Researcher: The target is YpbS, an uncharacterized protein from Bacillus subtilis, and the binder is a 71-residue minibinder.

Target sequence: MSEVHKAISAHSSKQHEHIKAFMRLENMRELAIEEAVAKCRNDEPYTTDAINEITEQMNQLAKKGIVPTRRLVSKEMVREYVSRM

Starting binder: HPLSAEELRDLLSELRDVVRRGKFRIDGSMRDFVRSVAPFFYQQIDNLKAAGLSEAGDDLERLFEDIARSV

Backbone model:
């Protein structure tokens, strides 16, 4: 395999890894949001700290590749979402 | 390294599931993610077609485009 083909193959492998990592983090983030939403709906105390630890990891990942960033989630954003359910 | 047809299908199935799970649309959509990764998927589809697996490439292209249309 030529040096050009090796470089293309290495680049494709990195993109594949970033895509899989993003999808894992997105799934984890969705579960953390679901937990915060459930607590908010039940008038239980909640935070968005777990959501935002994952969000920060996603934003670090986005610096390295082709995956997008995500916004930090505030408690107010969760409350507003619940009010529209 | 290029993905096999089976590996690409598994990745597209995972993408479809993640796109469908986007139940909590608090801060955005999966649209920017799908747009950002589209060049990767089309390259893998083209790799399959170049390897003589045109039927698999066509099938997986349709799957990706269905996912992209759904976001």
């Amino acid at each position: 395999m030529s040096e050009v083909h090796k470089a293309i193959s290495a680049h494709s492998s990195k993109q594949h890894e970033h895509i899989k990592a993003f999808m894992r983090l997105e799934n984890m983030r969705e579960l953390a949001i679901e937990e915060a939403v459930a607590k908010c709906r039940n008038d239980e105390p909640y935070t968005t700290d777990a959501i935002n630890e994952i969000t920060e990891q996603m934003n670090q990942l986005a610096k390295k590749g082709i995956v997008p960033t995500r916004r930090l989630v505030s408690k107010e954003m969760v409350r507003e979402y619940v009010s529209r359910m | 390294h290029p993905l096999s047809a089976e590996e690409l299908r598994d990745l597209l199935s995972e993408l479809r599931d993640v796109v469908r799970r986007g139940k909590f649309r608090i801060d955005g959509s999966m649209r920017d993610f799908v747009r950002s990764v589209a060049p990767f998927f089309y390259q893998q589809i083209d790799n399959l077609k170049a390897a003589g697996l045109s039927e698999a490439g066509d099938d997986l292209e349709r799957l990706f485009e269905d996912i992209a249309r759904s976001v």

What is the site like?

Modeller: It follows a helical stretch of the target, including Ile19, Phe22, Met23 and Ile33, and extends to the loop from Ile66 to Val73 and the helix bearing Met77 and Tyr81. All structures and binding effects here are predictions, and experiments might show something different.

Researcher: How do the binder mutations H1N, D27E and S36Y fare? His1 hydrogen-bonds to target Ser9 and Ser13, Asp27 pairs with target Arg29 and contacts Arg71, and Ser36 grazes the target loop.

Modeller: The mutant ranks about level with the start, which stays. Asn1 bonds to target Ser9, Glu27 keeps the salt bridge and reaches target Arg70 and Met77, and Tyr36 meets target Val67 and Pro68. The added contacts bring no evident benefit.

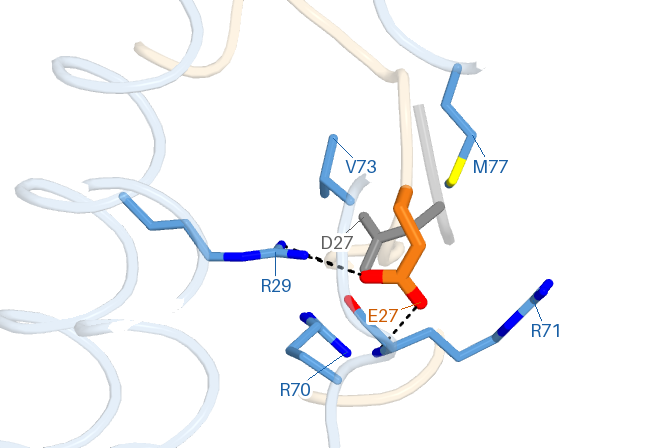
D27E near target Arg29, Arg70 and Arg71, with the old side chain gray, the new one orange and target residues blue. Only one of the repeated predictions is pictured each time, with dashes for its possible hydrogen bonds; the text counts only contacts that most of the models share.

Researcher: What about P2N, V18L, I26A and F40T? Pro2 has no steady partner, Val18 touches target Met23 and Glu26, Ile26 lies against target Val73, Met77, Val78 and Tyr81, and Phe40 covers target Gln15, His16 and Ile19.

Modeller: This ranks far lower than the start. Leu18 adds target Asn27, but Ala26 loses the hydrophobic patch and Thr40 keeps only target Ile19. Shrinking these two nonpolar side chains probably costs too much packing.

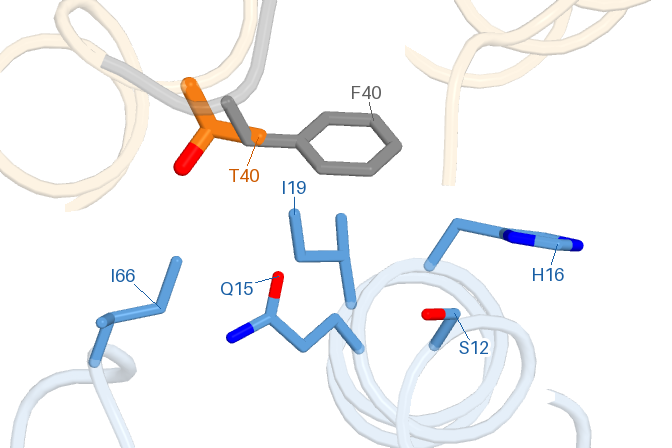
F40T beside target Gln15, His16 and Ile19.

Researcher: And H1N, L15F, D27L and F40Q? Leu15, in the binder's first helix, rests on target Met23; the others have the contacts already described.

Modeller: Together they are expected to hurt greatly. The binder cannot be placed reliably, so contacts offer no explanation. Removing the charge of Asp27 and the ring of Phe40 may contribute.

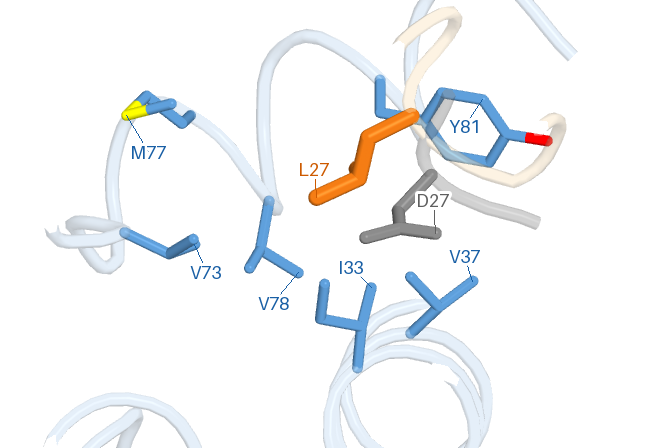
D27L, with the old binder overlaid on the new pose, near target Ile33, Met77 and Tyr81.

Researcher: Take F24W, D32V and F33I. Phe24 touches target Glu30, Glu34 and Tyr81. In the binder's second helix, Asp32 pairs with target Arg70, and Phe33 sits among target Phe22, Met23, Val67 and Pro68.

Modeller: That mutant ranks slightly lower than the start. Trp24 trades its packing for a backbone hydrogen bond with target Tyr81, Val32 cannot form the salt bridge, and Ile33 gains target Arg70 but loses Met23 and Val67. Any of these losses could matter.

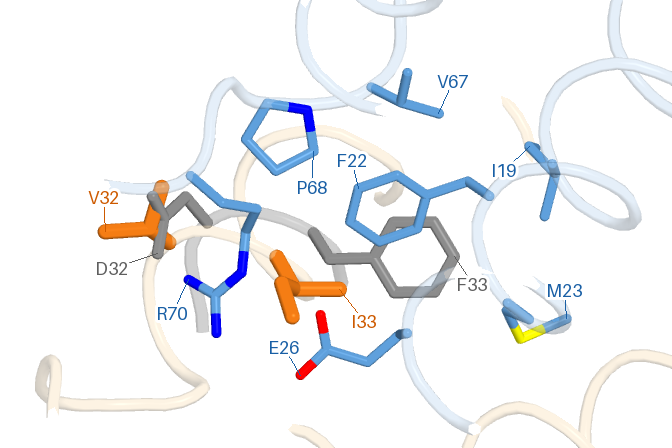
F33I and D32V among target Phe22, Met23, Pro68 and Arg70.

Researcher: What happens with V18T, D27G and F41I? Val18 touches target Met23 and Glu26, Asp27 pairs with target Arg29, and Phe41 only brushes target Ile19.

Modeller: It ranks higher and becomes the best design so far. Thr18 keeps target Met23, and Ile41 has no steady partner. Gly27 gives up the salt bridge and bonds backbone to backbone with target Arg71, while the binder's backbone at 23, 24 and 26 gains hydrogen bonds to target Glu30 and Arg29. Flexible glycine may let this loop settle, though its effect is not isolated.

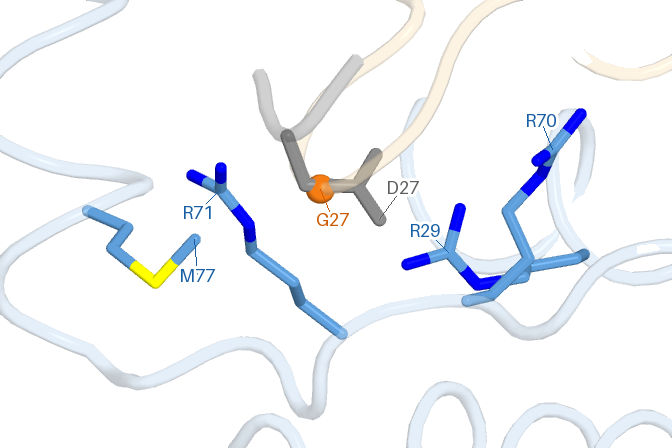
D27G near target Arg29, Arg70 and Arg71.

Researcher: From there, consider K23I, F24S and F33K. The backbones of Lys23 and Phe24 bond to target Glu30, Phe24 covers target Ile33, Glu34, Val37 and Tyr81, and Phe33 occupies the pocket around target Phe22.

Modeller: The result ranks far lower, with no dependable model of the complex. Plausibly, serine leaves a nonpolar surface uncovered and lysine brings charge into a hydrophobic pocket.

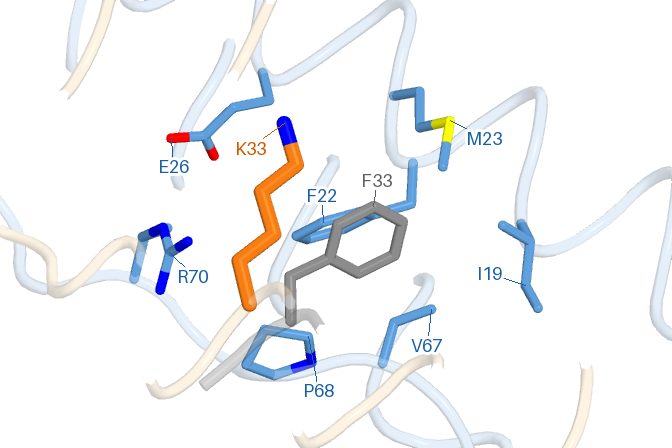
F33K with target Ile19, Phe22, Met23 and Pro68.

Researcher: And L15I, R21Q and I26N? Leu15 touches target Met23, Arg21 hydrogen-bonds to target Asn27, and Ile26 nestles among target Ile33, Val73, Met77 and Tyr81.

Modeller: These are expected to hurt. Ile15 keeps its contact, but Gln21 loses the hydrogen bond and Asn26 retains only target Met77. A polar amide probably suits that greasy patch poorly.

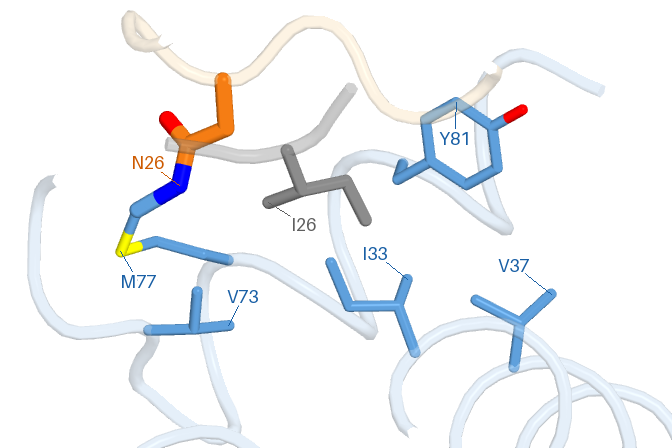
I26N among target Ile33, Val73, Met77 and Tyr81.

Researcher: What of P2G, G22S, F24H and D59E? Pro2 grazes target Ser12, Gly22 grazes target Glu30, Phe24 covers the surface around target Ile33, and Asp59 has no steady partner.

Modeller: This ranks slightly higher, so all four carry forward. Ser22 hydrogen-bonds to target Glu26, and His24 preserves the old ring's contacts while also leaning on target Glu30. Either could help, as positions 2 and 59 gain no contacts.

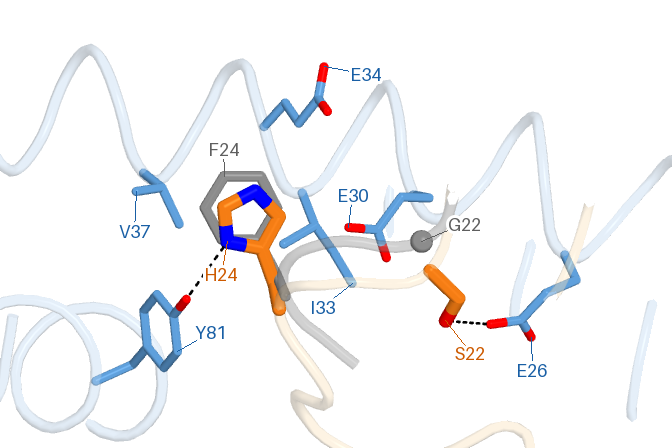
F24H and G22S near target Glu26, Glu30, Ile33 and Tyr81.

Researcher: How about K23R, R35E, V37I and N47L? The Lys23 backbone bonds to target Glu30, and binder Val37 touches target Ile19. Arg35 and Asn47 make no lasting contact.

Modeller: The set is expected to help slightly and gives the new best design so far. Arg23 keeps the backbone bond, Glu35 stays free, and Leu47 skims target Ile8. Ile37 spans target Ile19 and Ile66, so its extra carbon may improve the fit.

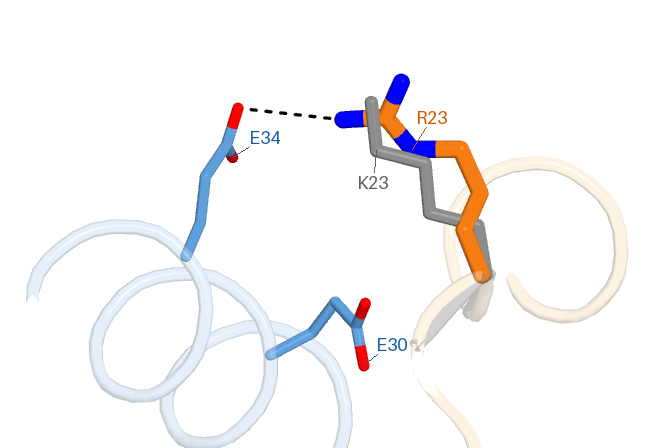
K23R beside target Glu30 and Glu34.

Researcher: Consider S13A, T18S, H24I and S36A. Thr18 touches target Met23 and Glu26, His24 covers target Glu30, Ile33, Glu34 and Tyr81, and both serines make little or no contact.

Modeller: The ranking hardly moves, and none is kept. Ser18 barely reaches target Met23, while Ile24 loses target Glu30 but holds the rest. Position 24 apparently does not require a ring.

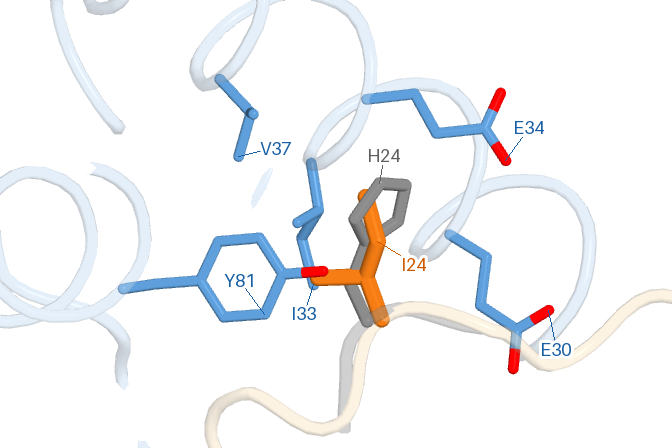
H24I against target Ile33, Glu34 and Tyr81.

Researcher: And E14D, S22N and R23K? Glu14 lies against target Met23, Ser22 bonds to target Glu26, and the Arg23 backbone bonds to target Glu30.

Modeller: Little change is expected, so the best design so far stands. The shorter Asp14 nearly loses contact, Asn22 bonds to target Asn27 instead, and Lys23 keeps the backbone bond. Gains and losses may cancel.

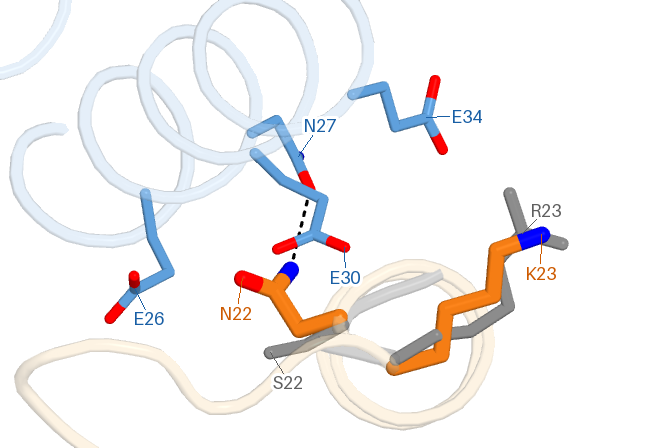
S22N and R23K near target Glu26, Asn27 and Glu30.

Researcher: What do R21N, S22H, G27I and G28E do? Arg21, Ser22 and Gly27 bond to target Asn27, Glu26 and Arg71 respectively, and Gly28 brushes target Arg70.

Modeller: They rank far lower, and the binder's placement becomes uncertain. Replacing both glycines may prevent the loop from adopting the shape it needs.

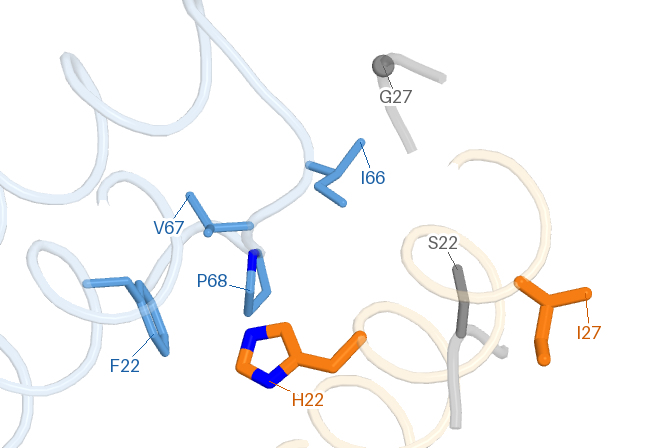
S22H and G27I, with the old binder overlaid on the new pose, near target Phe22, Ile66 and Pro68.

Researcher: Suppose the mutations are T18Y, D32Y and F33Y. Thr18 touches target Met23 and Glu26, Asp32 pairs with target Arg70, and Phe33 contacts target Ile19, Phe22, Met23, Val67 and Pro68.

Modeller: That combination is expected to hurt greatly. Tyr18 leaves target Met23 and bonds to target Arg70, Tyr32 loses the salt bridge, and Tyr33 keeps only target Phe22 and Pro68. Three tyrosines may crowd the middle of the interface.

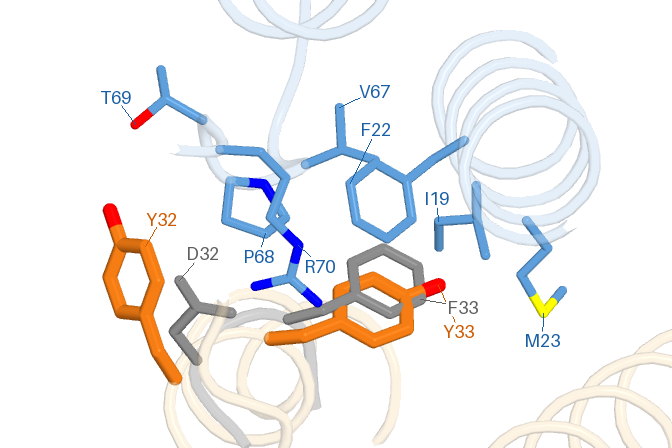
F33Y and D32Y among target Phe22, Pro68 and Arg70.

Researcher: And R21D, S22H and G27W, where the old residues bond to target Asn27, Glu26 and Arg71?

Modeller: This mutant ranks lower. Asp21 loses its bond, while His22 keeps its own. Trp27 leaves target Arg71 and spreads over the patch around target Met77, and binder Ile26 loses target Arg29 and Ile33. The tryptophan may compete with its neighbour for the same surface.

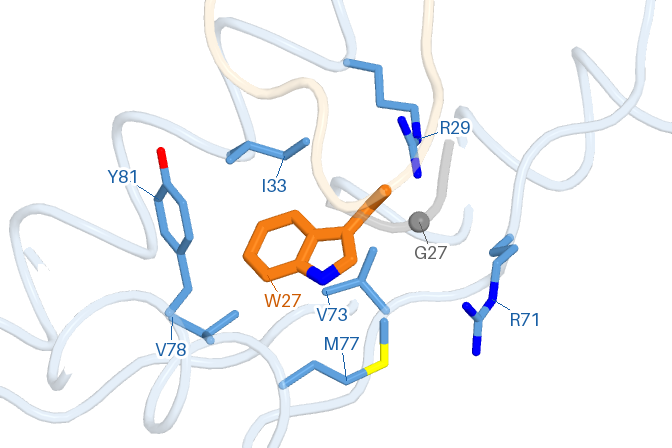
G27W with target Arg29, Arg71, Met77 and Tyr81.

Researcher: What about H24I, F33L and L47F? His24 lies by target Glu30 and Ile33, Phe33 fills the pocket at target Phe22, and Leu47 skims target Ile8.

Modeller: They are expected to hurt slightly. Ile24 covers much the same surface and Phe47 settles on target Ile8, but Leu33 reaches only target Phe22 and Pro68. Binder Arg21 also loses its hydrogen bond. The contacts single out no cause.

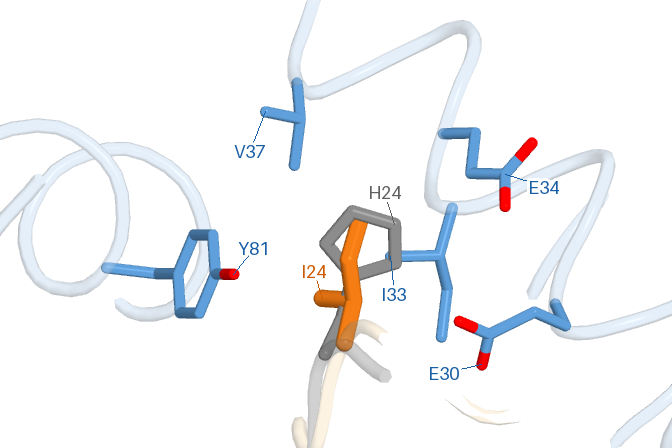
H24I near target Ile33, Val37 and Tyr81.

Researcher: And H24I with S29Y, F33V and Q44D? His24 and Phe33 start as before, the Ser29 backbone bonds to target Arg70, and Gln44 bonds to target Ser12.

Modeller: It ranks lower than the best design so far. Ile24 and Tyr29 preserve the old contacts, and Asp44 adds a bond to target His16. Val33 holds only target Phe22 and Pro68 and may be too small for the pocket.

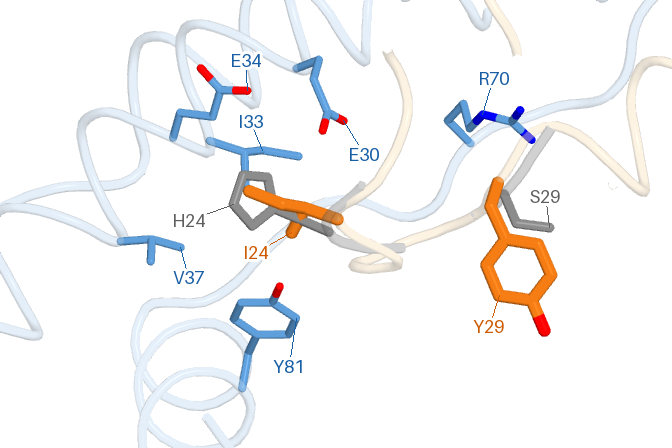
H24I and S29Y with target Glu30, Ile33, Arg70 and Tyr81.

Researcher: How do H1N, R23K, H24F and I37T compare? His1 bonds to target Ser9, Arg23 and His24 to target Glu30, all through their backbones, and Ile37 touches target Ile19 and Ile66.

Modeller: They rank about the same and are not kept. Those bonds persist, as expected for backbone contacts. Phe24 adds target Val37, and Thr37 loses target Ile66. Neither His24 nor Ile37 seems essential to the binder.

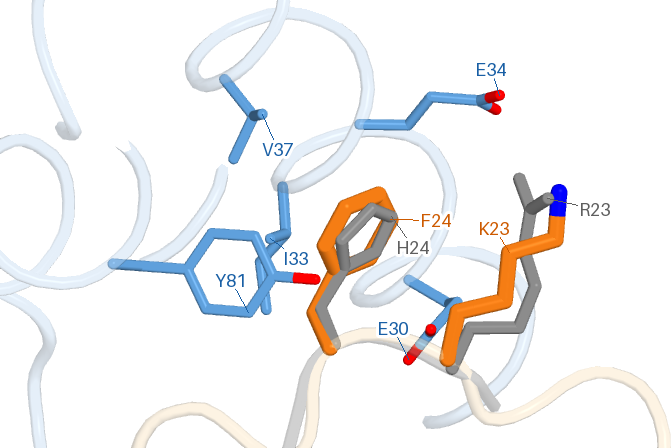
H24F and R23K near target Glu30, Glu34 and Tyr81.

Researcher: And E14D, T18V and F33L? All three old residues touch target Met23, with Phe33 also filling the adjoining pocket.

Modeller: The ranking is essentially unchanged. Asp14 nearly loses contact, Val18 keeps target Met23 and Glu26, and Leu33 again holds only target Phe22 and Pro68. Leucine thus seems tolerable despite its reduced reach.

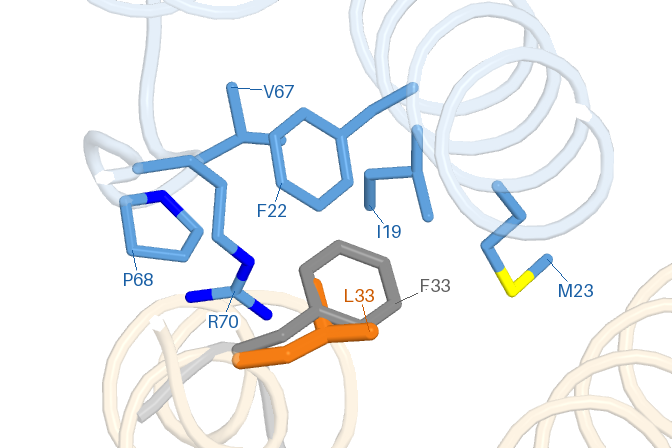
F33L among target Ile19, Phe22, Met23 and Pro68.

Researcher: Which design ranks highest overall?

Modeller: The one combining V18T, D27G and F41I, then P2G, G22S, F24H and D59E, then K23R, R35E, V37I and N47L. It ranks far higher than the start, with a confidently predicted interface.

Its sequence: HGLSAEELRDLLSELRDTVRRSRHRIGGSMRDFVESIAPFIYQQIDLLKAAGLSEAGDELERLFEDIARSV

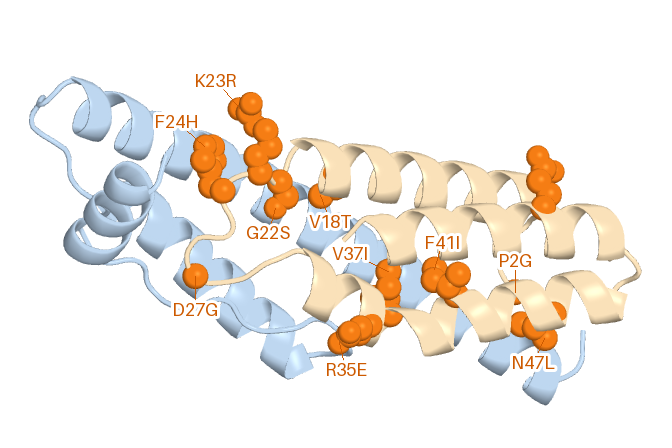
The whole final complex, with the target pale blue, the binder pale orange and side chains that differ from the start as orange spheres.

Researcher: What does this target want from a binder?

Modeller: Mutations come in groups here, so individual roles are inferred. The predictions favor substantial hydrophobic side chains at three binder positions: Ile26 against target Ile33, Val73, Met77 and Tyr81; Phe33, or perhaps leucine, in the pocket at target Phe22 and Pro68; and Phe40 over target Gln15 and Ile19. Binder position 24 accepts histidine, phenylalanine or isoleucine.

They also favor glycine at binder position 27, within a loop whose backbone bonds to target Arg29, Glu30, Arg70 and Arg71. The salt bridges from binder positions 27 and 32 appear dispensable. The predictions disfavor small or polar replacements at binder positions 26 and 40, lysine or valine at 33, bulky hydrophobic residues at 27, and tyrosines together at 18, 32 and 33.